The starting design was a 93-residue minibinder with two helices, set against a DUF3135 domain-containing protein from Rhodocyclales.

Target sequence: MADFDFDHWRRLAEQDPESYFRARHGAIERFIGAHSPAEAQRLRSLQAHIDCARAAAGTPVHALLAVSRMIETNLIALCEQGAALREATRRLDTIVTQLQGVERIR

Starting binder: DYELRKLVREVRRNKRMAKRLAFTQLLDLAEQYAELEKAQREAEEREEEPPEEEDEELEEDFEIIRALEKKIRRVLKRLRRYEEFVEEVERRQ

A model of the two together, with the target as the first chain:
Amino acid sequence: MADFDFDHWRRLAEQDPESYFRARHGAIERFIGAHSPAEAQRLRSLQAHIDCARAAAGTPVHALLAVSRMIETNLIALCEQGAALREATRRLDTIVTQLQGVERIR
Amino acid sequence: DYELRKLVREVRRNKRMAKRLAFTQLLDLAEQYAELEKAQREAEEREEEPPEEEDEELEEDFEIIRALEKKIRRVLKRLRRYEEFVEEVERRQ
Repeated sequence: MADFDFDHWRRLAEQDPESYFRARHGAIERFIGAHSPAEAQRLRSLQAHIDCARAAAGTPVHALLAVSRMIETNLIALCEQGAALREATRRLDTIVTQLQGVERIR
Repeated sequence: DYELRKLVREVRRNKRMAKRLAFTQLLDLAEQYAELEKAQREAEEREEEPPEEEDEELEEDFEIIRALEKKIRRVLKRLRRYEEFVEEVERRQ
């Protein structure tokens, strides 16, 4: 994904809110549409969860902070899964090296 | 090998969810920044100095938004690294 052009979106929201909301809707739909139907459904369910967190927050700034906490929780889970994947890769590499050693003896 | 494929799927799933959250958050940050700029211009047009409390609240909100934007940019960079890692793991299969 190319770098997010924050100033472009900020200026659009300020100068032409109607175009901003259309472009926002389109960008989100394109993001979801780039995935399989099963993953797209999960991403739509996530959007509903985001909307609930915003409604519960009380102010727009508090809504931003609530979503930031959701991101941090997701990153903690991702970090744990990444570590598990690294360890599994190391174990596989060790097994392959041992099998290559056995083949040489035979 | 089943365990490795399961871990790849889980990493990708969580990466997609984090990226979706981060993308939406960046849009919302840009929108809120624009709203704060509008409020600031409207206050300047009043010709009366705004209360000290209101001015401090606006500046605090700008600082929160800028800090969150930087954090989200770092998140997106981390997510790209996870995608590269997963692609490397699959290539070695």

Helix 1 made most of the interface, running from the target's L85 past L46 and I50 to the aromatic F4, F6 and W9. Helix 2 added contacts along the target from V61 to D93. All structures and outcomes here were computed, not measured. Each variant was built on and compared with the reference, the best design up to that point.

## Position 22

The first mutation was A to L at position 22 in helix 1, where alanine grazed target I71. It appeared detrimental to predicted binding and was dropped. Leucine only brushed target M1 and I71, so the extra bulk seemed to buy little.

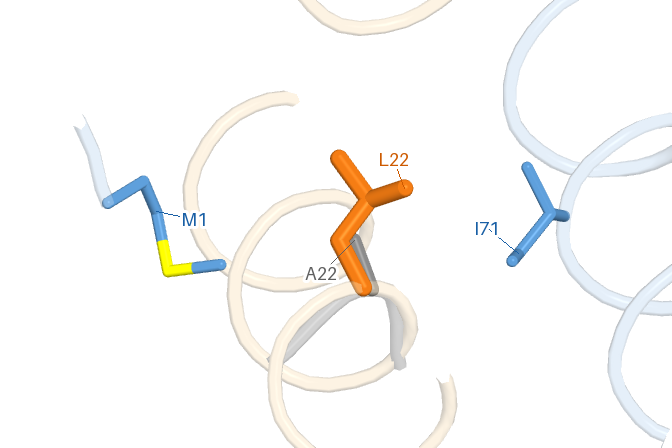
A22L beside target M1 and I71, with the old side chain gray, the new one orange and target residues blue. Throughout, dashed lines are the polar contacts of just the one model drawn; the text follows the consensus of the predictions, so the two can differ.

## Position 79

Next came L to R at position 79 in helix 2, where leucine lightly touched target L75 and L78. The effect on predicted binding was strongly negative, and the variant could not be placed reliably. A charge was probably unwelcome beside those leucines, or between the binder's own helices.

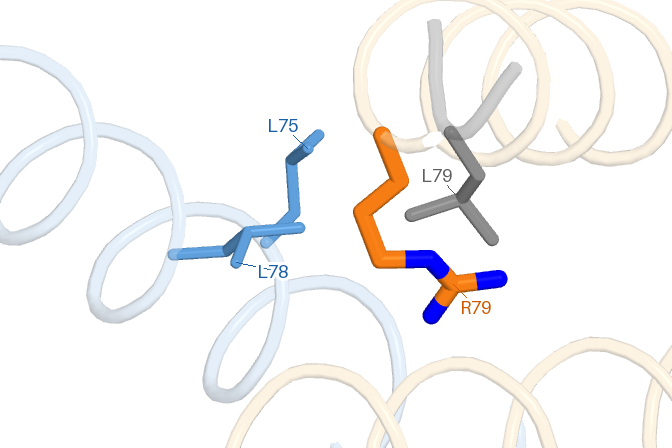
L79R with target L75 and L78.

## Positions 21 and 41

This variant combined L to F at position 21 with R to E at position 41, both in helix 1. The leucine lay against target L46, I50, M70 and I71, and the arginine formed a salt bridge with target E14. With both included, the binder was predicted to fall far short of the reference. F21 kept the same partners, while E41 put a negative charge near E14. Repulsion was a plausible cause, though crowding by the ring could not be excluded.

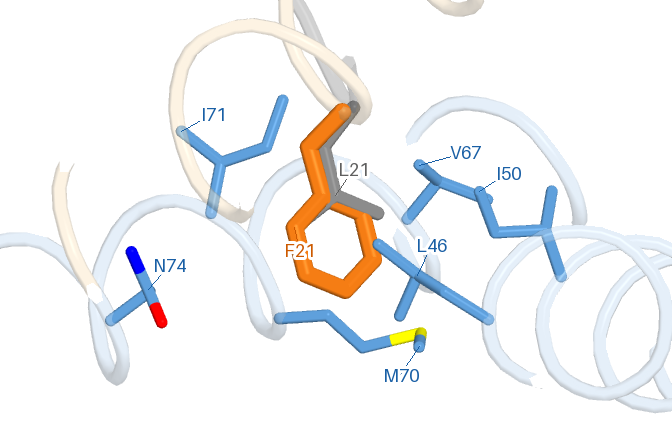
L21F among target L46, I50, V67, M70, I71 and N74.

## Positions 26 and 75

L to V at position 26 came with V to W at position 75. The leucine touched target F4, and the valine target I71 and L75. The pair appeared inconsequential for predicted binding and was not kept. V26 shifted to target F6, and W75 found no new partners despite its size.

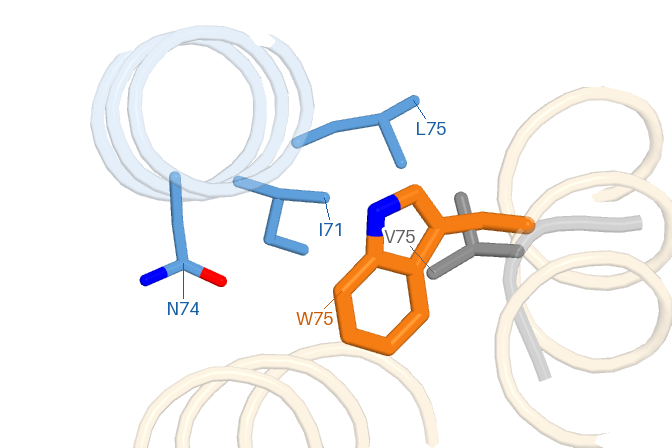
V75W with target I71, N74 and L75.

## Positions 22 and 71

A to E at position 22 was paired with K to Q at position 71 in helix 2. The alanine skimmed target I71, and the lysine target S68 and E72. The effect on modelled binding was strongly negative. Q71 hydrogen-bonded to S68 and E72, but E22 brought a charge beside the nonpolar I71. Both replacements of A22 had now fared poorly, hinting that it should stay small, although losing the lysine's charge may also have mattered.

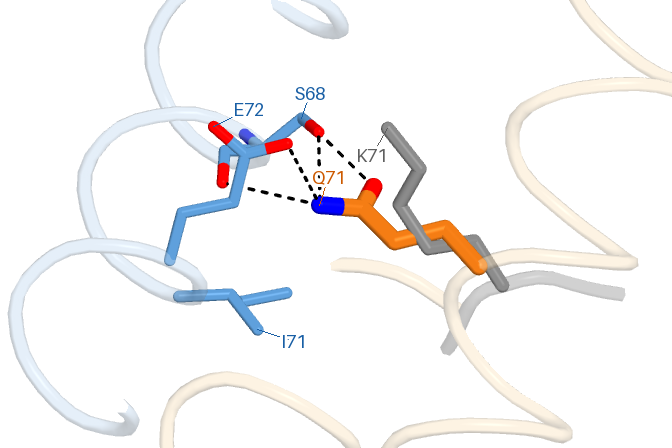
K71Q with target S68, I71 and E72.

## Position 80

R to F at position 80 in helix 2 replaced a residue with no persistent target contact. With it, the binder was predicted to underperform the reference badly, and its placement became uncertain. The contacts did not explain this.

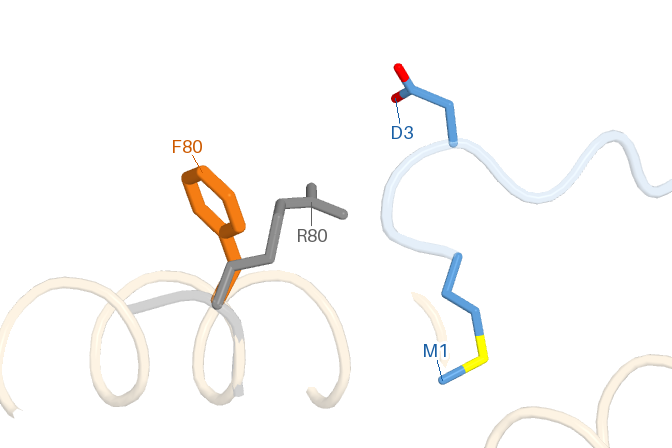
R80F near target M1 and D3.

## Positions 23 and 89

F to Y at position 23 was combined with V to P at position 89. The phenylalanine nestled among target M1, F4, A27 and I28, while the valine, late in helix 2, met target L85. Together they appeared highly detrimental to predicted binding, leaving no trustworthy model of the complex. Proline may have disrupted the helix, or the tyrosine hydroxyl may have sat poorly among nonpolar neighbours.

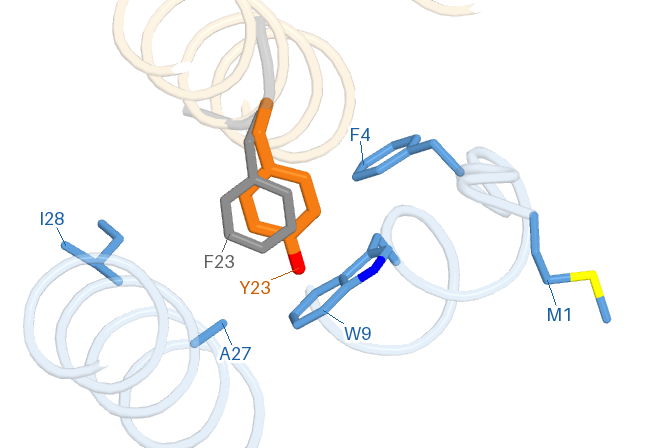
F23Y among target M1, F4, W9, A27 and I28.

## Position 73

R to Y at position 73 changed a helix 2 residue that just reached target F6. The effect on predicted binding was positive, and this variant became the reference. Tyrosine lightly touched both target F4 and F6. A ring may suit that aromatic edge better than a charge, but such faint contacts explained little.

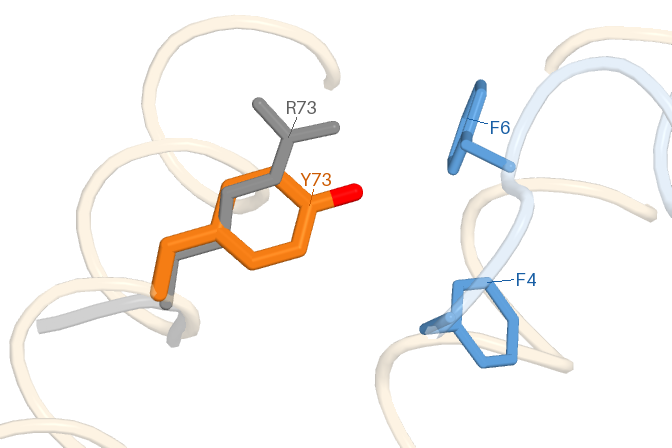
R73Y with target F4 and F6.

## Position 25

Q to L at position 25 in helix 1 replaced a glutamine that lay against target L64, V67 and I71 and hydrogen-bonded to the L64 backbone. With leucine there, the binder was predicted to outbind the reference, and the mutation was carried forward. The hydrogen bond went, but the packing partners stayed, and binder R20, L21 and T24 gained contacts with target I50, N74 and V67, respectively. This greasy patch apparently valued a nonpolar side chain above the bond.

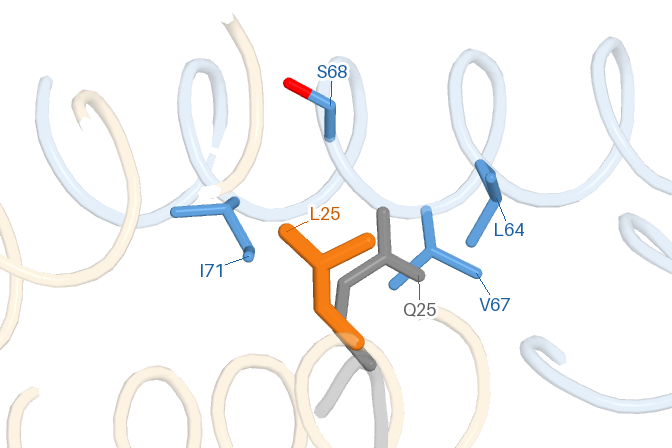
Q25L with target L64, V67, S68 and I71.

## Positions 20 and 71

R to L at position 20 came with K to F at position 71. The arginine lay among target I28, F31, L43, L46 and I50 and hydrogen-bonded to Q47. In this reference, the lysine hydrogen-bonded to target S68 and formed a salt bridge with E72. The pair appeared beneficial to predicted binding, and both were kept.

L20 exchanged target I28 for I32 and retained the other nonpolar partners, while binder T24 took over the bond to Q47. F71 rested against target S68, I71 and E72. Removing a charge from a hydrophobic pocket and covering I71 could each have helped, but neither mutation was tested alone.

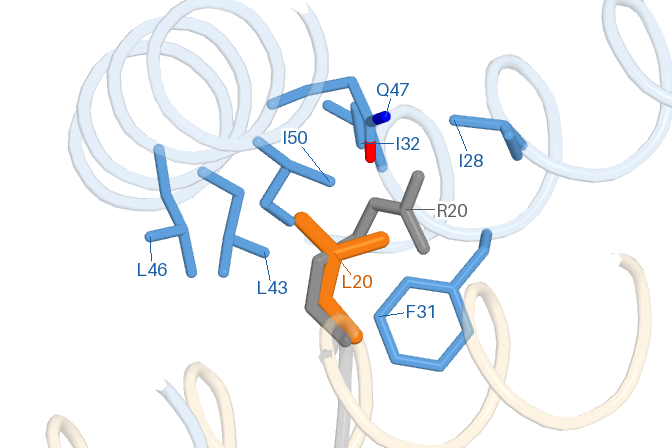
R20L among target I28, F31, I32, L43, L46, Q47 and I50.

## Position 4

L to I at position 4, near the start of helix 1, altered a contact with target L85. The effect on predicted binding was neutral, so leucine stayed. Isoleucine met target A88 and L92 instead, and binder E3 gained a salt bridge with target R91. One nonpolar contact seemed about as good as another here.

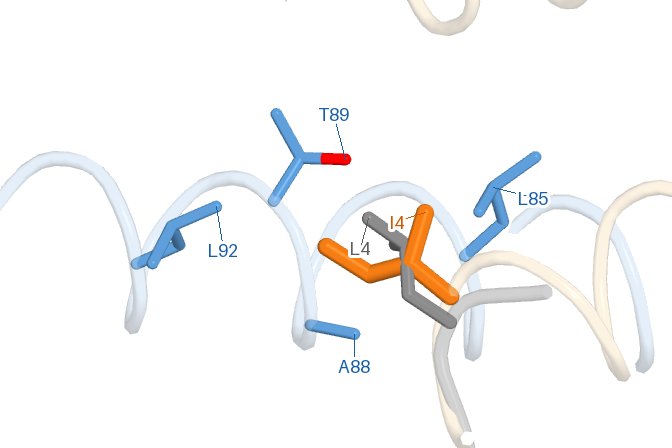
L4I with target L85, A88, T89 and L92.

## Position 27

L to I at position 27 changed a residue surrounded by target F4, W9, R24 and I28, with a backbone hydrogen bond to Y20. With it, the binder was expected to track the reference closely, and it was not adopted. Isoleucine kept the bond and traded packing with I28 for Y20, apparently an even exchange.

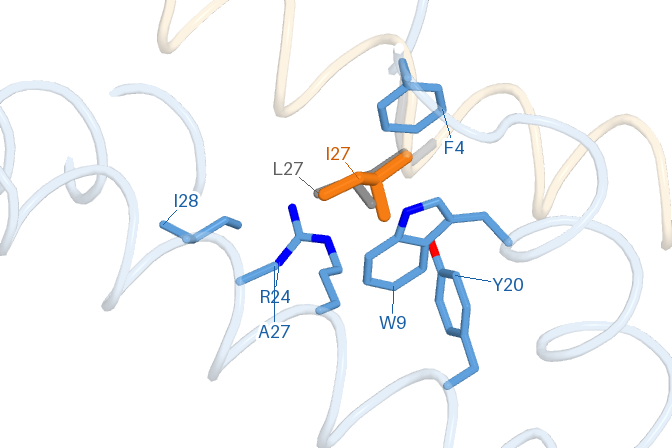
L27I among target F4, W9, Y20, R24, A27 and I28.

## Position 38

K to Q at position 38 in helix 1 involved a lysine that made no lasting contact with the target. It appeared inconsequential for predicted binding and was left out. Glutamine also stayed clear of the target, which probably explained the indifference.

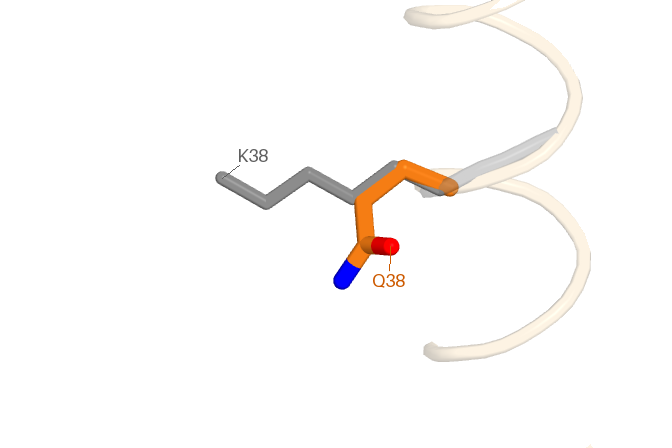
K38Q, with no target residue near enough to draw.

## Positions 19 and 35

K to R at position 19 was paired with E to S at position 35, both in helix 1. The lysine leaned on target M1 and F31, and the glutamate had no regular partner on the target. The effect on modelled binding was neutral, and the reference stood. R19 kept F31 but lost M1, and S35 remained unengaged, so little had changed at the interface.

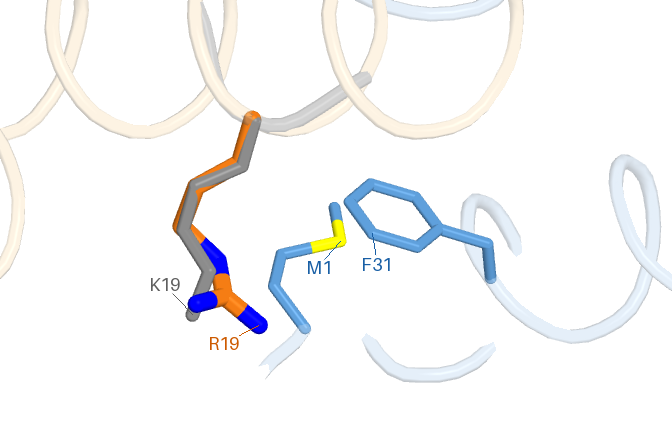
K19R, from the paired variant, with target M1 and F31.

## Position 83

E to P at position 83 changed a helix 2 residue without a consistent target contact. With proline included, the binder was predicted to fall well below the reference. Proline made no stable contact either, but binder L4 and V8 lost target L85, and binder V11 lost target L78. Lacking a backbone NH, proline probably distorted helix 2 and unsettled the neighbouring start of helix 1.

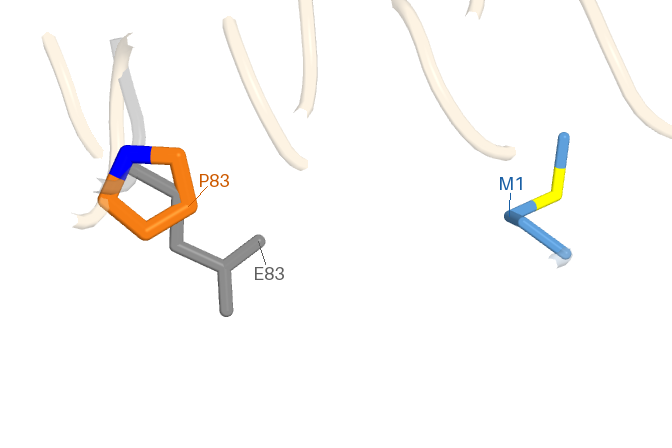
E83P with target M1.

## Position 23

F to I at position 23 replaced a ring that now touched target F4, A27, I28 and F31. It appeared to matter little for predicted binding, and phenylalanine was retained. Isoleucine reached only target M1 and F31, suggesting that the ring was not essential.

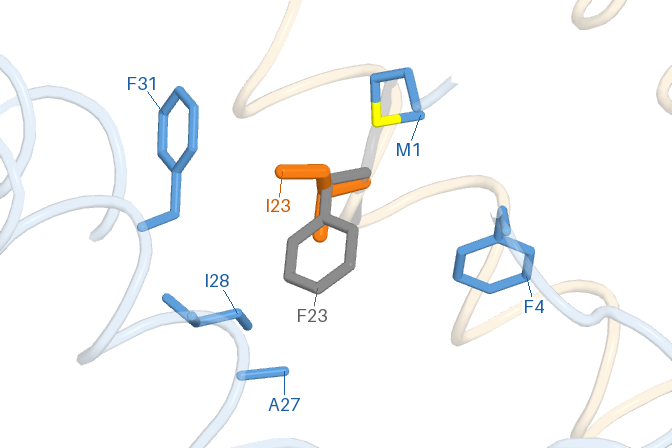
F23I with target M1, F4, A27, I28 and F31.

## Position 19

K to R at position 19 was then made alone, again replacing the lysine against target M1 and F31. Its effect on predicted binding was neutral, and it was not kept. Arginine held both contacts this time, so either long, basic side chain seemed to serve.

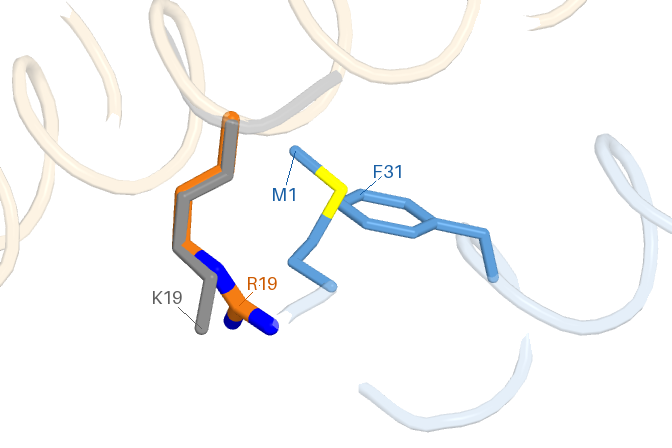
K19R alone, with target M1 and F31.

## The final design and the target's preferences

The best design carried R20L, Q25L, K71F and R73Y. It was predicted to bind far better than the start, with a confidently modelled interface.

Final binder: DYELRKLVREVRRNKRMAKLLAFTLLLDLAEQYAELEKAQREAEEREEEPPEEEDEELEEDFEIIRALEKFIYRVLKRLRRYEEFVEEVERRQ

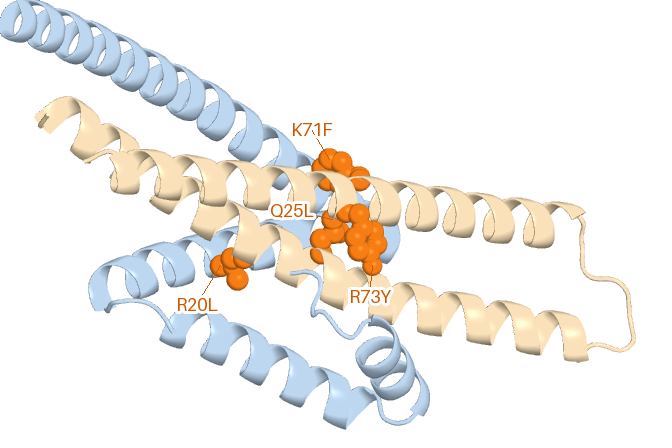
The final complex, with the target pale blue, the binder pale orange and side chains that differ from the start as orange spheres.

The predictions favored a nonpolar centre on helix 1, with leucines at binder positions 20, 21 and 25 covering the target surface formed by F31, L43, L46, I50, L64, V67 and I71. They also favored tyrosine at 73 and, alongside L20, phenylalanine at 71. Binder positions 4, 23 and 27 accepted isoleucine without gain, and 19 took lysine or arginine.

Around that centre, the final model retained salt bridges from binder R16, D28, E37 and R41 to target E39, R24/R54, R10 and E14, respectively. Nonpolar binder residues L7, V8, F85 and V89 covered target L85.

The predictions argued against proline in helix 2, leucine at 22, arginine at 79 and phenylalanine at 80. Glutamate at 22 or 41 was also suspect, though each was tried only in a pair. On the whole, they favored matching the target's hydrophobic patches, even at the cost of a polar bond, while keeping both helices intact.